Side-chain swaps in a nanobody against a Hahella hydrolase

The starting design was a nanobody (VHH) modelled with all three CDR loops against a predicted metal-dependent hydrolase from Hahella, possibly one domain of that protein. All structures and binding effects described here were computed, and none was measured. Numbering runs sequentially along each chain, not by an antibody scheme.

Target sequence: MTNNASAINLRTHPALDLQYQLLRSSRRKSVVIEVHRDQSVKVRAPLRVSQRDIHRLLGEKIHWIRMQQHKQALLPQPQQAPGYTADSRHYFMGAEFSLTYQSGLRTLALTEDGRICLPGRYQENPAQAEKYLNTWYRNQAQVLLEERLALWNERIAAWNVVQPTLRLRVMRRYWGSCNRKGMITLNVNLVKIPLPLMDYVVTHELCHLREMNHSPRFYALQEQLLPEWRSLRKEIRLWEQRVLP

Starting nanobody: QVQLQESGGGLVQAGGSLRLSCAASGRTSNILMMGWFRQAPGKEREFVATIRRYSGKTYYTDSVKGRFTISRDNAKNTVYLQMNSLKPDDTAVYYCAAALAINDDFYRREVYNYWGQGTQVTVSS

Predicted complex (target, then binder):
């Protein structure tokens, strides 16, 4: 749960090379085995389930556990938040750029050799550099996401749904949301990932104008707009690790 | 890596028309604006027209408004400049340009990341 591991919370299966955390609750009726992103294993169990029964279950599920751990290991590790010093790495539209500072530059410039150049006056003030770069990202996101939303909204004209409005937010957990009034909130960080993935999120939120639940009917609507939506969903999970805190 | 290739330049009499084309190849999905600049002999390269790739919004320098039309075909990664009612003052090398970001200073060449080799347009009196 925290950035500290406690030895008291860790258990070892006597016959398997497996460490796990045991969490008991009076509200649980069954044992649940979770494999987390860092490949750690948690077991959530009712109070009355013996440790011997837990170990038997872990033995029965060990191949599944190892398969899940392997799948998590293949995902890119979450990146630390980027810094604002020279050579720090930042994304824009799926391309990775290194940050530089240039004397005499009036406004941010992108270069063909993969740099984001900031005005040199910000080099000695990382808080101002961060604010400047984040304002630039928000401005790019506003224009791009308004254009993408308008494009896709034209394609759903026959759905006879409420006309969406757009709000931008920096969000930690979600790429976007849609409320019942047709307010679509999109994450500013979308501007850092490839355009097809931006479209995946935009079309996902537009489908909520007609289907609030993620039912088969919802996914039929999304498939109508983006036939490749399944692969895009898989790909955007990889980008979450690169660009979301 | 984006490469831009212009075509369609040539010699035309005043009052005539030409259509310039610029095809982009390489990693074109990140291009957000494409446009045209021109450079007459002895003068600086100057803005002519630009188009936002996805919205299609267009911008023109005043001297070409009503005579030139910029358009795009995103399926072909190509932009066009239709030049009508040409004048001798339009004689220049025309350069295609592409930008990786949207910028309000779209008139400035420093905003554009990629450039073509240029195509000569000559308008005789």
């Amino acid at each position: 749960m925290t950035n500290n591991a406690s030895a008291i919370n860790l258990r070892t299966h006597p016959a398997l090379d497996l460490q796990y955390q045991l969490l008991r609750s009076s509200r649980r009726k069954s044992v649940v085995i979770e494999v987390h992103r860092d490949q750690s294993v948690k077991v959530r169990a009712p109070l009355r389930v013996s440790q011997r029964d837990i170990h038997r279950l872990l033995g029965e599920k060990i191949h599944w556990i190892r398969m899940q751990q392997h799948k998590q290991a293949l995902l890119p590790q979450p990146q630390q938040a980027p810094g604002y010093t020279a050579d720090s790495r930042h994304y824009f539209m799926g391309a990775e750029f290194s940050l530089t500072y240039q004397s005499g530059l009036r406004t941010l410039a992108l270069t063909e050799d993969g740099r984001i150049c900031l005005p040199g006056r910000y080099q000695e003030n990382p808080a101002q550099a961060e604010k400047y770069l984040n304002t630039w990202y928000r401005n790019q996101a506003q224009v791009l996401l308004e254009e993408r939303l308008a494009l896709w909204n034209e394609r759903i004209a026959a759905w006879n749904v409420v006309q969406p409005t757009l709000r931008l937010r920096v969000m930690r957990r979600y790429w976007g949301s849609c409320n019942r009034k047709g307010m679509i909130t999109l994450n500013v960080n979308l501007v850092k990932i490839p355009l097809p993935l931006m479209d995946y999120v935009v079309t996902h939120e537009l489908c909520h104008l007609r289907e609030m639940n993620h039912s088969p009917r919802f996914y039929a609507l999304q498939e109508q707009l983006l036939p490749e939506w399944r692969s895009l969903r898989k790909e955007i999970r990889l980008w979450e690790q690169r660009v979301l805190p | 890596q984006v490469q831009l290739q212009e075509s369609g330049g040539g010699l035309v009499q005043a009052g005539g028309s030409l259509r310039l084309s610029c095809a982009a190849s390489g990693r074109t999905s990140n291009i957000l604006m494409m446009g045209w600049f021109r450079q007459a002999p002895g003068k600086e390269r100057e803005f002519v027209a630009t188009i936002r790739r996805y919205s299609g919004k267009t911008y023109y320098t005043d001297s070409v408004k009503g005579r030139f039309t910029i358009s795009r075909d995103n399926a072909k990664n190509t932009v066009y400049l239709q030049m009508n009612s040409l004048k001798p003052d339009d004689t220049a090398v025309y350069y295609c340009a592409a930008a990786l970001a949207i910028n309000d200073d779209f008139y400035r060449r420093e905003v554009y990341n990629y450039w073509g080799q240029g195509t000569q347009v000559t308008v005789s009196s």

From CDR1, Leu32 rested on target Phe92, Met93 and Leu144. In CDR2, Arg52 and Ser55 engaged target Glu147, while Tyr54 lay on target Leu195. CDR3 stretched from the target's helical Gln140, Val143 and Leu144 to its strand at Leu110 and the loop just beyond.

The first candidate swapped CDR3's Tyr114, which lay against target Glu112, for asparagine. Tyr114Asn was predicted to bind about as well as the start, which remained the current lead. Asparagine kept the contact and hydrogen-bonded to Glu112, as did the backbone of binder Val2, without evident benefit.

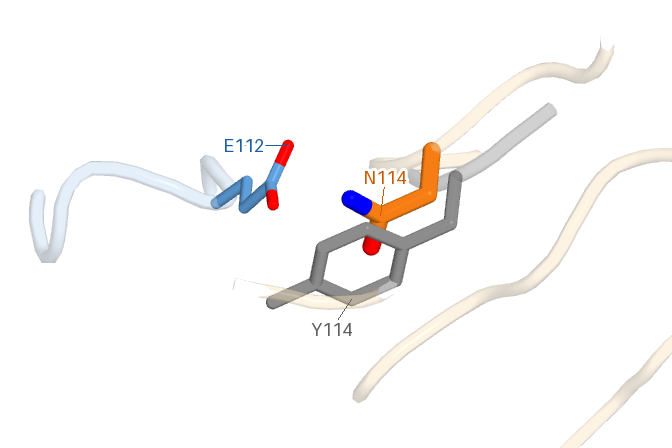
Tyr114Asn beside target Glu112, with the old side chain gray, the new one orange and target residues blue. Here and below, any dashes link polar atoms that lie close in one sampled model; a bond that most other predictions lack is treated as absent in the text.

Ser55His replaced the CDR2 serine that hydrogen-bonded to target Glu147. The swap was expected to lower affinity and was dropped. Histidine still touched the glutamate but lost the bond, suggesting that a small hydroxyl better suited this carboxylate.

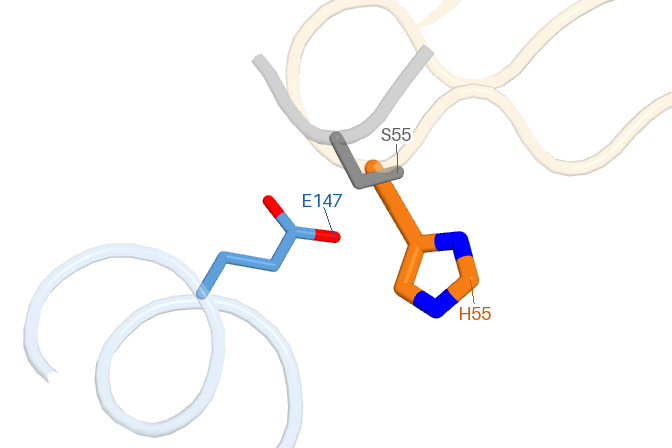
Ser55His beside target Glu147.

Leu100Trp enlarged a CDR3 residue that sat on target Leu110. The computed verdict was a badly impaired binder, and the leucine stayed. No reliable pose emerged; possibly the indole was too bulky to fit against the strand.

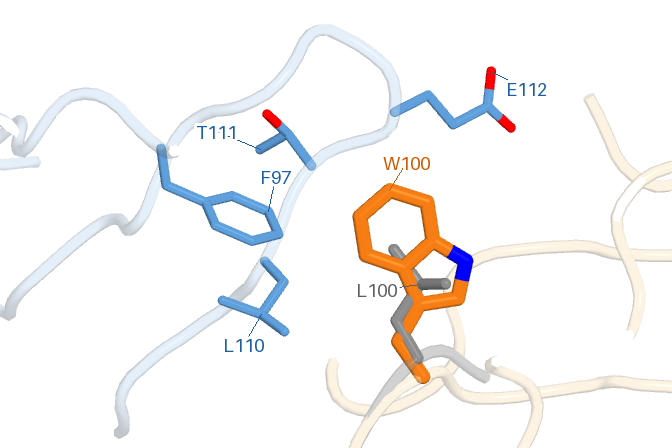
Leu100Trp with target Phe97, Leu110, Thr111 and Glu112.

The next candidate combined Ser29Asp and Asn30Ala in CDR1 with Asn113Asp in CDR3. Ser29 had no steady contact, Asn30 grazed target Met93 and Ala95, and Asn113 hydrogen-bonded to target Leu110's backbone. It was predicted to bind far more weakly than the current lead and was discarded. Its placement was uncertain. Aspartate lacks asparagine's donor group, which may have broken the backbone bond, but no swap was isolated.

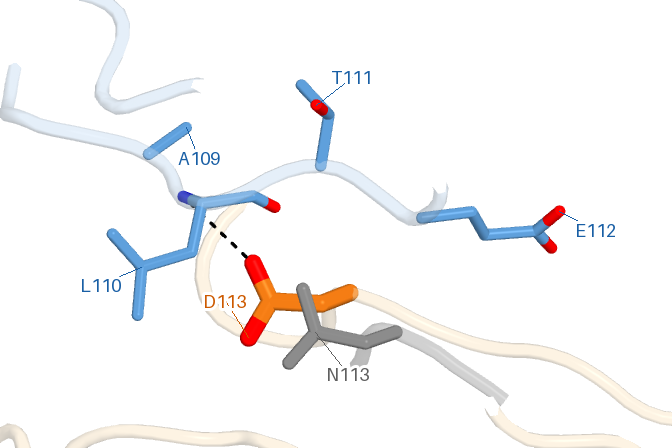
Asn113Asp with target Ala109, Leu110, Thr111 and Glu112.

Tyr114Phe removed the hydroxyl from the ring lying on target Glu112. Affinity was expected to stay about the same, and the current lead stood. Phenylalanine made the same contact, so the hydroxyl appeared dispensable.

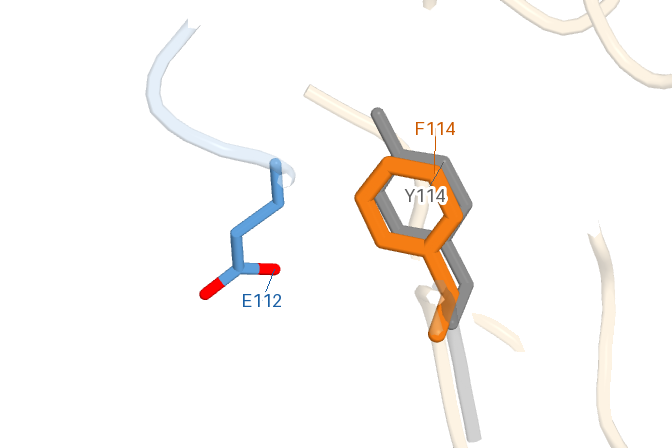
Tyr114Phe beside target Glu112.

Ile102Tyr altered a CDR3 residue that touched target Val143 and Leu144 and bonded through its backbone to target Gln140. The prediction was an improved binder, which became the current lead. Tyrosine kept those contacts, also lay against Gln140 and hydrogen-bonded to target Glu147. Binder Tyr54 replaced Leu32 on Leu144, and binder Ala101 met target Phe92. A ring tipped with a hydroxyl probably suited this greasy helix face with its acidic edge.

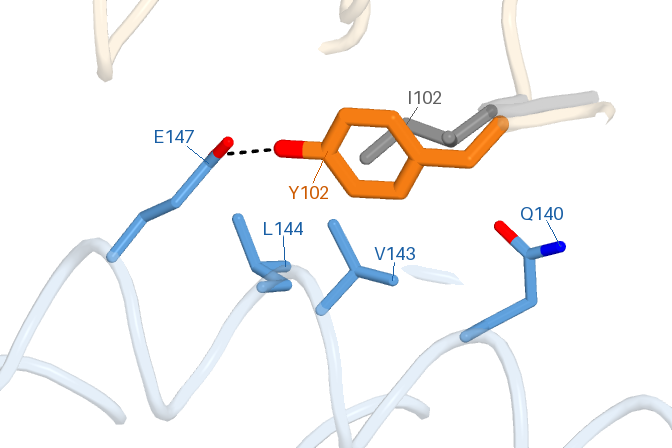
Ile102Tyr with target Gln140, Val143, Leu144 and Glu147.

Ala101Tyr, Asp104Glu and Val111Leu were built together into CDR3. Of the old residues, only Ala101 held steady contacts, with target Phe92 and Leu110. This candidate was modelled as a stronger binder, and all three swaps were carried forward. Tyr101 additionally reached target Ala109 and Trp136, while the other two still made no lasting contact. Fuller coverage of this hydrophobic patch was the likeliest reason, though it was not tested alone.

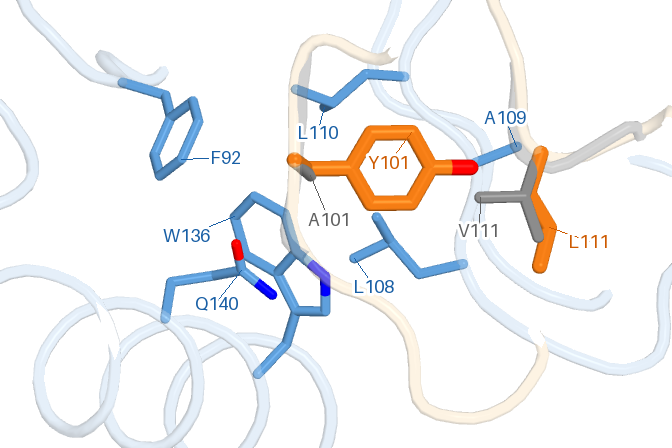
Ala101Tyr and Val111Leu with target Phe92, Ala109, Leu110 and Trp136.

Leu32Phe, Tyr54Thr and Tyr102Arg touched all three loops. Leu32 had rested on target Phe92 and Met93, Tyr54 on target Leu144, Glu147 and Leu195, and Tyr102 along the helix from Gln140 to Glu147. The swaps were expected to lower affinity sharply and were dropped. The complex could not be modelled with confidence; removing two rings from the helical surface may have cost too much packing.

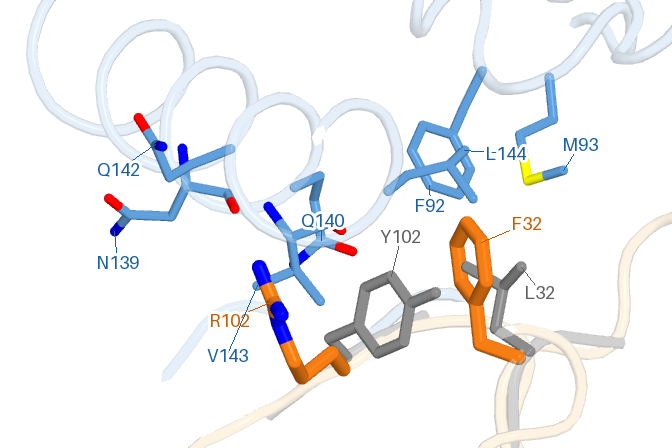
Tyr102Arg and Leu32Phe, overlaid on the earlier design's pose, with target Phe92, Met93, Gln140, Val143 and Leu144.

Next came Tyr101Ser, Arg108Asp and Tyr114Arg. Tyr101 had covered the target's Phe92–Trp136 patch, Arg108 sat near the like-charged target Arg106, and Tyr114 lay on target Glu112. The computed verdict was a severely impaired binder, leaving the current lead in place. Asp108 made no steady contact and Arg114 formed a salt bridge with Glu112, but Ser101 only brushed the patch. The lost hydrophobic cover plausibly outweighed the better-matched charges.

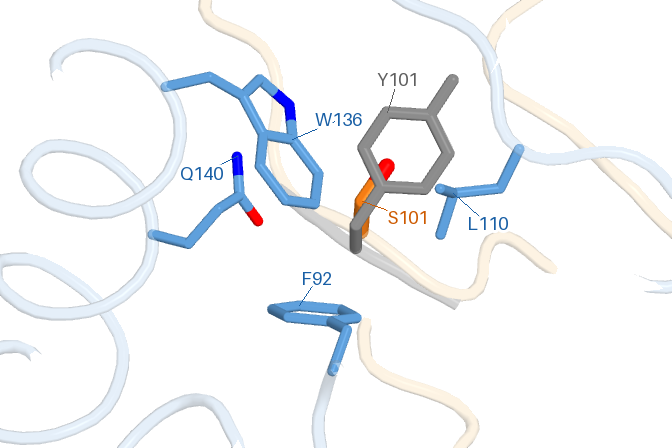
Tyr101Ser, with the old binder overlaid on the new pose, near target Phe92, Leu110, Trp136 and Gln140.

Another CDR3 candidate carried Asn103Pro, Asp105Glu and Arg108Leu. Asn103 had grazed target Thr107 and Leu108, Asp105 formed a salt bridge with target Arg106, and Arg108 lay near that same arginine. It was predicted to bind more strongly and became the current lead. Glu105 kept the bridge and also touched and hydrogen-bonded to Thr107, while binder Pro103 and Leu108 made no steady contact. Elsewhere, binder Asn30 bonded to target Met93's backbone and binder Arg52 met target Val143. The longer acid and relief of charge repulsion may both have helped.

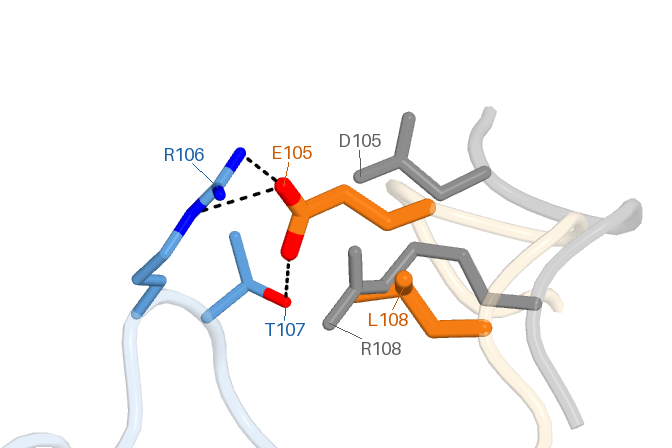
Asp105Glu and Arg108Leu with target Arg106 and Thr107.

Leu32Phe was then tried alone, replacing the leucine on target Phe92 and Met93. It was expected to lower affinity and was not kept. The ring held Met93 but traded Phe92 for target Leu144, which binder Tyr54 no longer touched, and binder Asn30 lost Met93. Despite new hydrogen bonds from binder Tyr101 and Glu104, the extra bulk seemed to unsettle neighbouring contacts.

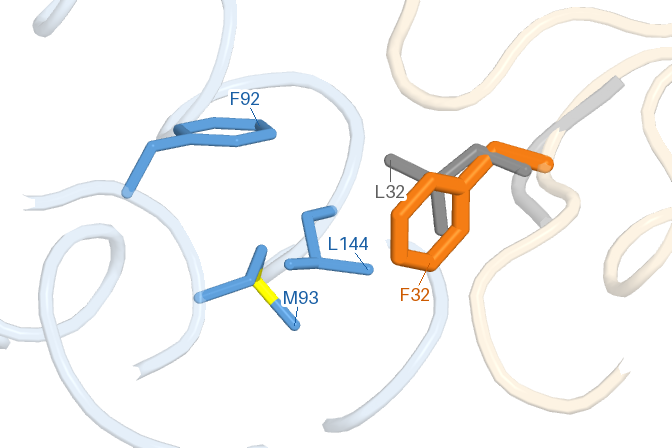
Leu32Phe with target Phe92, Met93 and Leu144.

Arg52Ile, Tyr101Ile and Leu111Tyr followed. Arg52 had touched target Val143 and paired with Glu147, Tyr101 covered the hydrophobic patch, and Leu111 now rested on target Ala109. The prediction was a greatly impaired binder, and it was discarded. Without a trustworthy pose, losing both the salt bridge and the ring at 101 was only a plausible explanation.

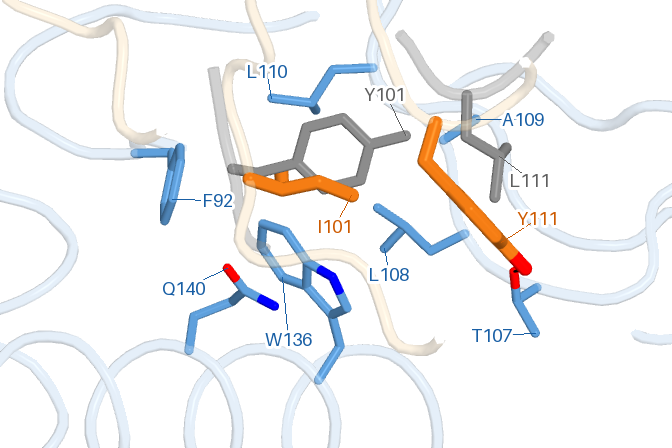
Tyr101Ile and Leu111Tyr with target Phe92, Ala109, Leu110 and Trp136.

Glu104Pro changed a CDR3 residue that had come to lie on target Thr107. The candidate was modelled as weaker than the current lead, so glutamate stayed. Proline scarcely reached Thr107. Binder Leu111 moved onto it, but Glu105 lost its hydrogen bond there and Leu100 left target Leu110 and Glu112. A second consecutive proline may have distorted the loop.

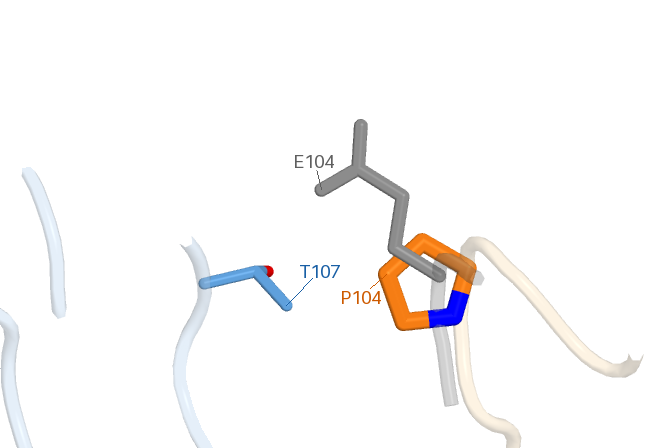
Glu104Pro beside target Thr107.

Tyr101Trp, Tyr102Ile and Phe106Tyr replaced the binder's rings on the hydrophobic patch and the helix, plus a phenylalanine with no steady contact. They were expected to reduce affinity greatly and were dropped. Trp101 kept the patch and added target Leu108, while Tyr106 remained uninvolved. Ile102 retained only target Val143 and the backbone bond to Gln140, and binder Asn30, Arg52 and Tyr54 each lost packing. Undoing the earlier gain at 102 probably contributed, leaving tryptophan's own effect unknown.

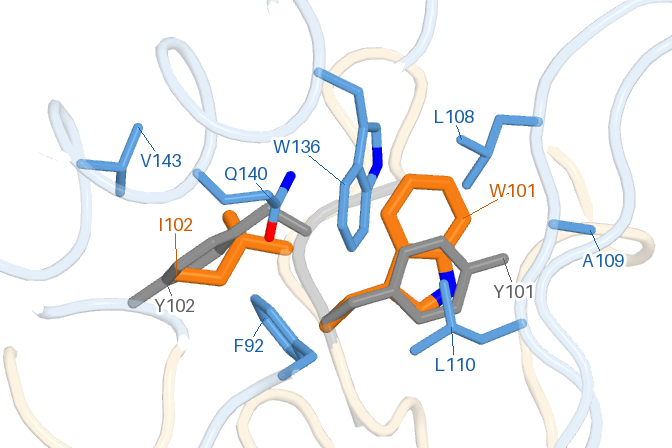
Tyr101Trp and Tyr102Ile with target Phe92, Leu110, Trp136, Gln140 and Val143.

Arg52Ile, Ser55Asn and Tyr102Phe replaced the binder residues that gave target Glu147 its salt bridge and hydrogen bonds. The computed verdict was an impaired binder, and the current lead stood. The new residues largely kept their packing, but those polar bonds vanished, as did binder Tyr54's contact with target Leu195 and Asn30's bond to target Met93. Packing alone apparently could not satisfy the carboxylate.

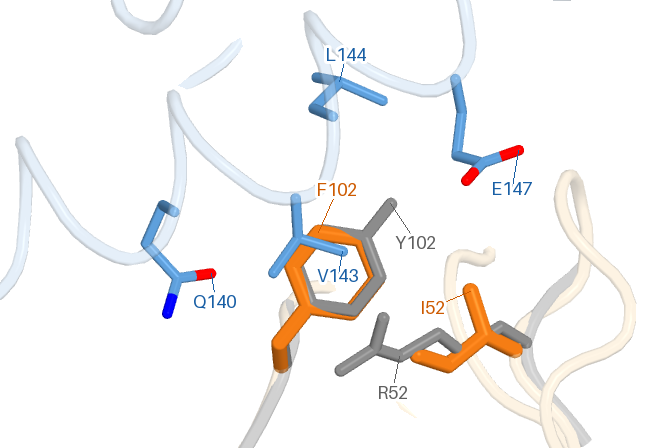
Tyr102Phe and Arg52Ile with target Gln140, Val143, Leu144 and Glu147.

The best design carried Ala101Tyr, Ile102Tyr, Asn103Pro, Asp104Glu, Asp105Glu, Arg108Leu and Val111Leu, all in CDR3. It was predicted to bind far better than the start, with a confidently modelled interface.

Final nanobody: QVQLQESGGGLVQAGGSLRLSCAASGRTSNILMMGWFRQAPGKEREFVATIRRYSGKTYYTDSVKGRFTISRDNAKNTVYLQMNSLKPDDTAVYYCAAALYYPEEFYLRELYNYWGQGTQVTVSS

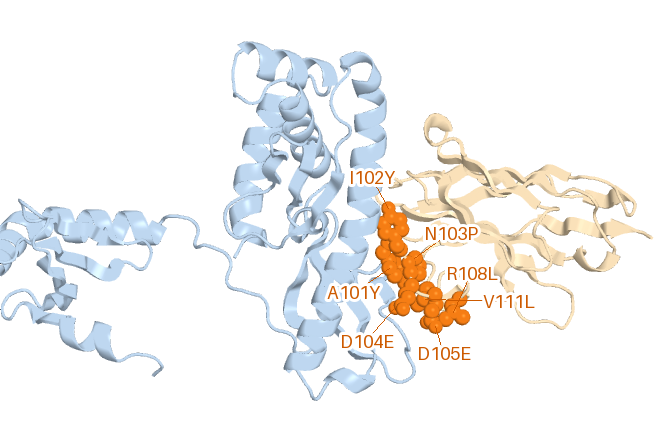
The final complex, with the target pale blue, the binder pale orange and side chains that differ from the start as orange spheres.

The predictions favored tyrosines at binder 101 and 102, one covering target Phe92, Ala109, Leu110 and Trp136, the other spanning the helix to Glu147. That glutamate was best served with Arg52 and Ser55 as additional polar partners, alongside Tyr54's ring. Leucines suited binder 32 and 100, and the amides of Asn30 and Asn113 bonded to target backbone. Near target Arg106 and Thr107, the favored combination had glutamates at binder 104 and 105 and no positive charge at 108, while 114 tolerated asparagine or phenylalanine. The predictions argued against bulky aromatics at 32 or 100, proline at 104, and combinations that shrank the paired tyrosines or stripped Glu147 of its polar partners.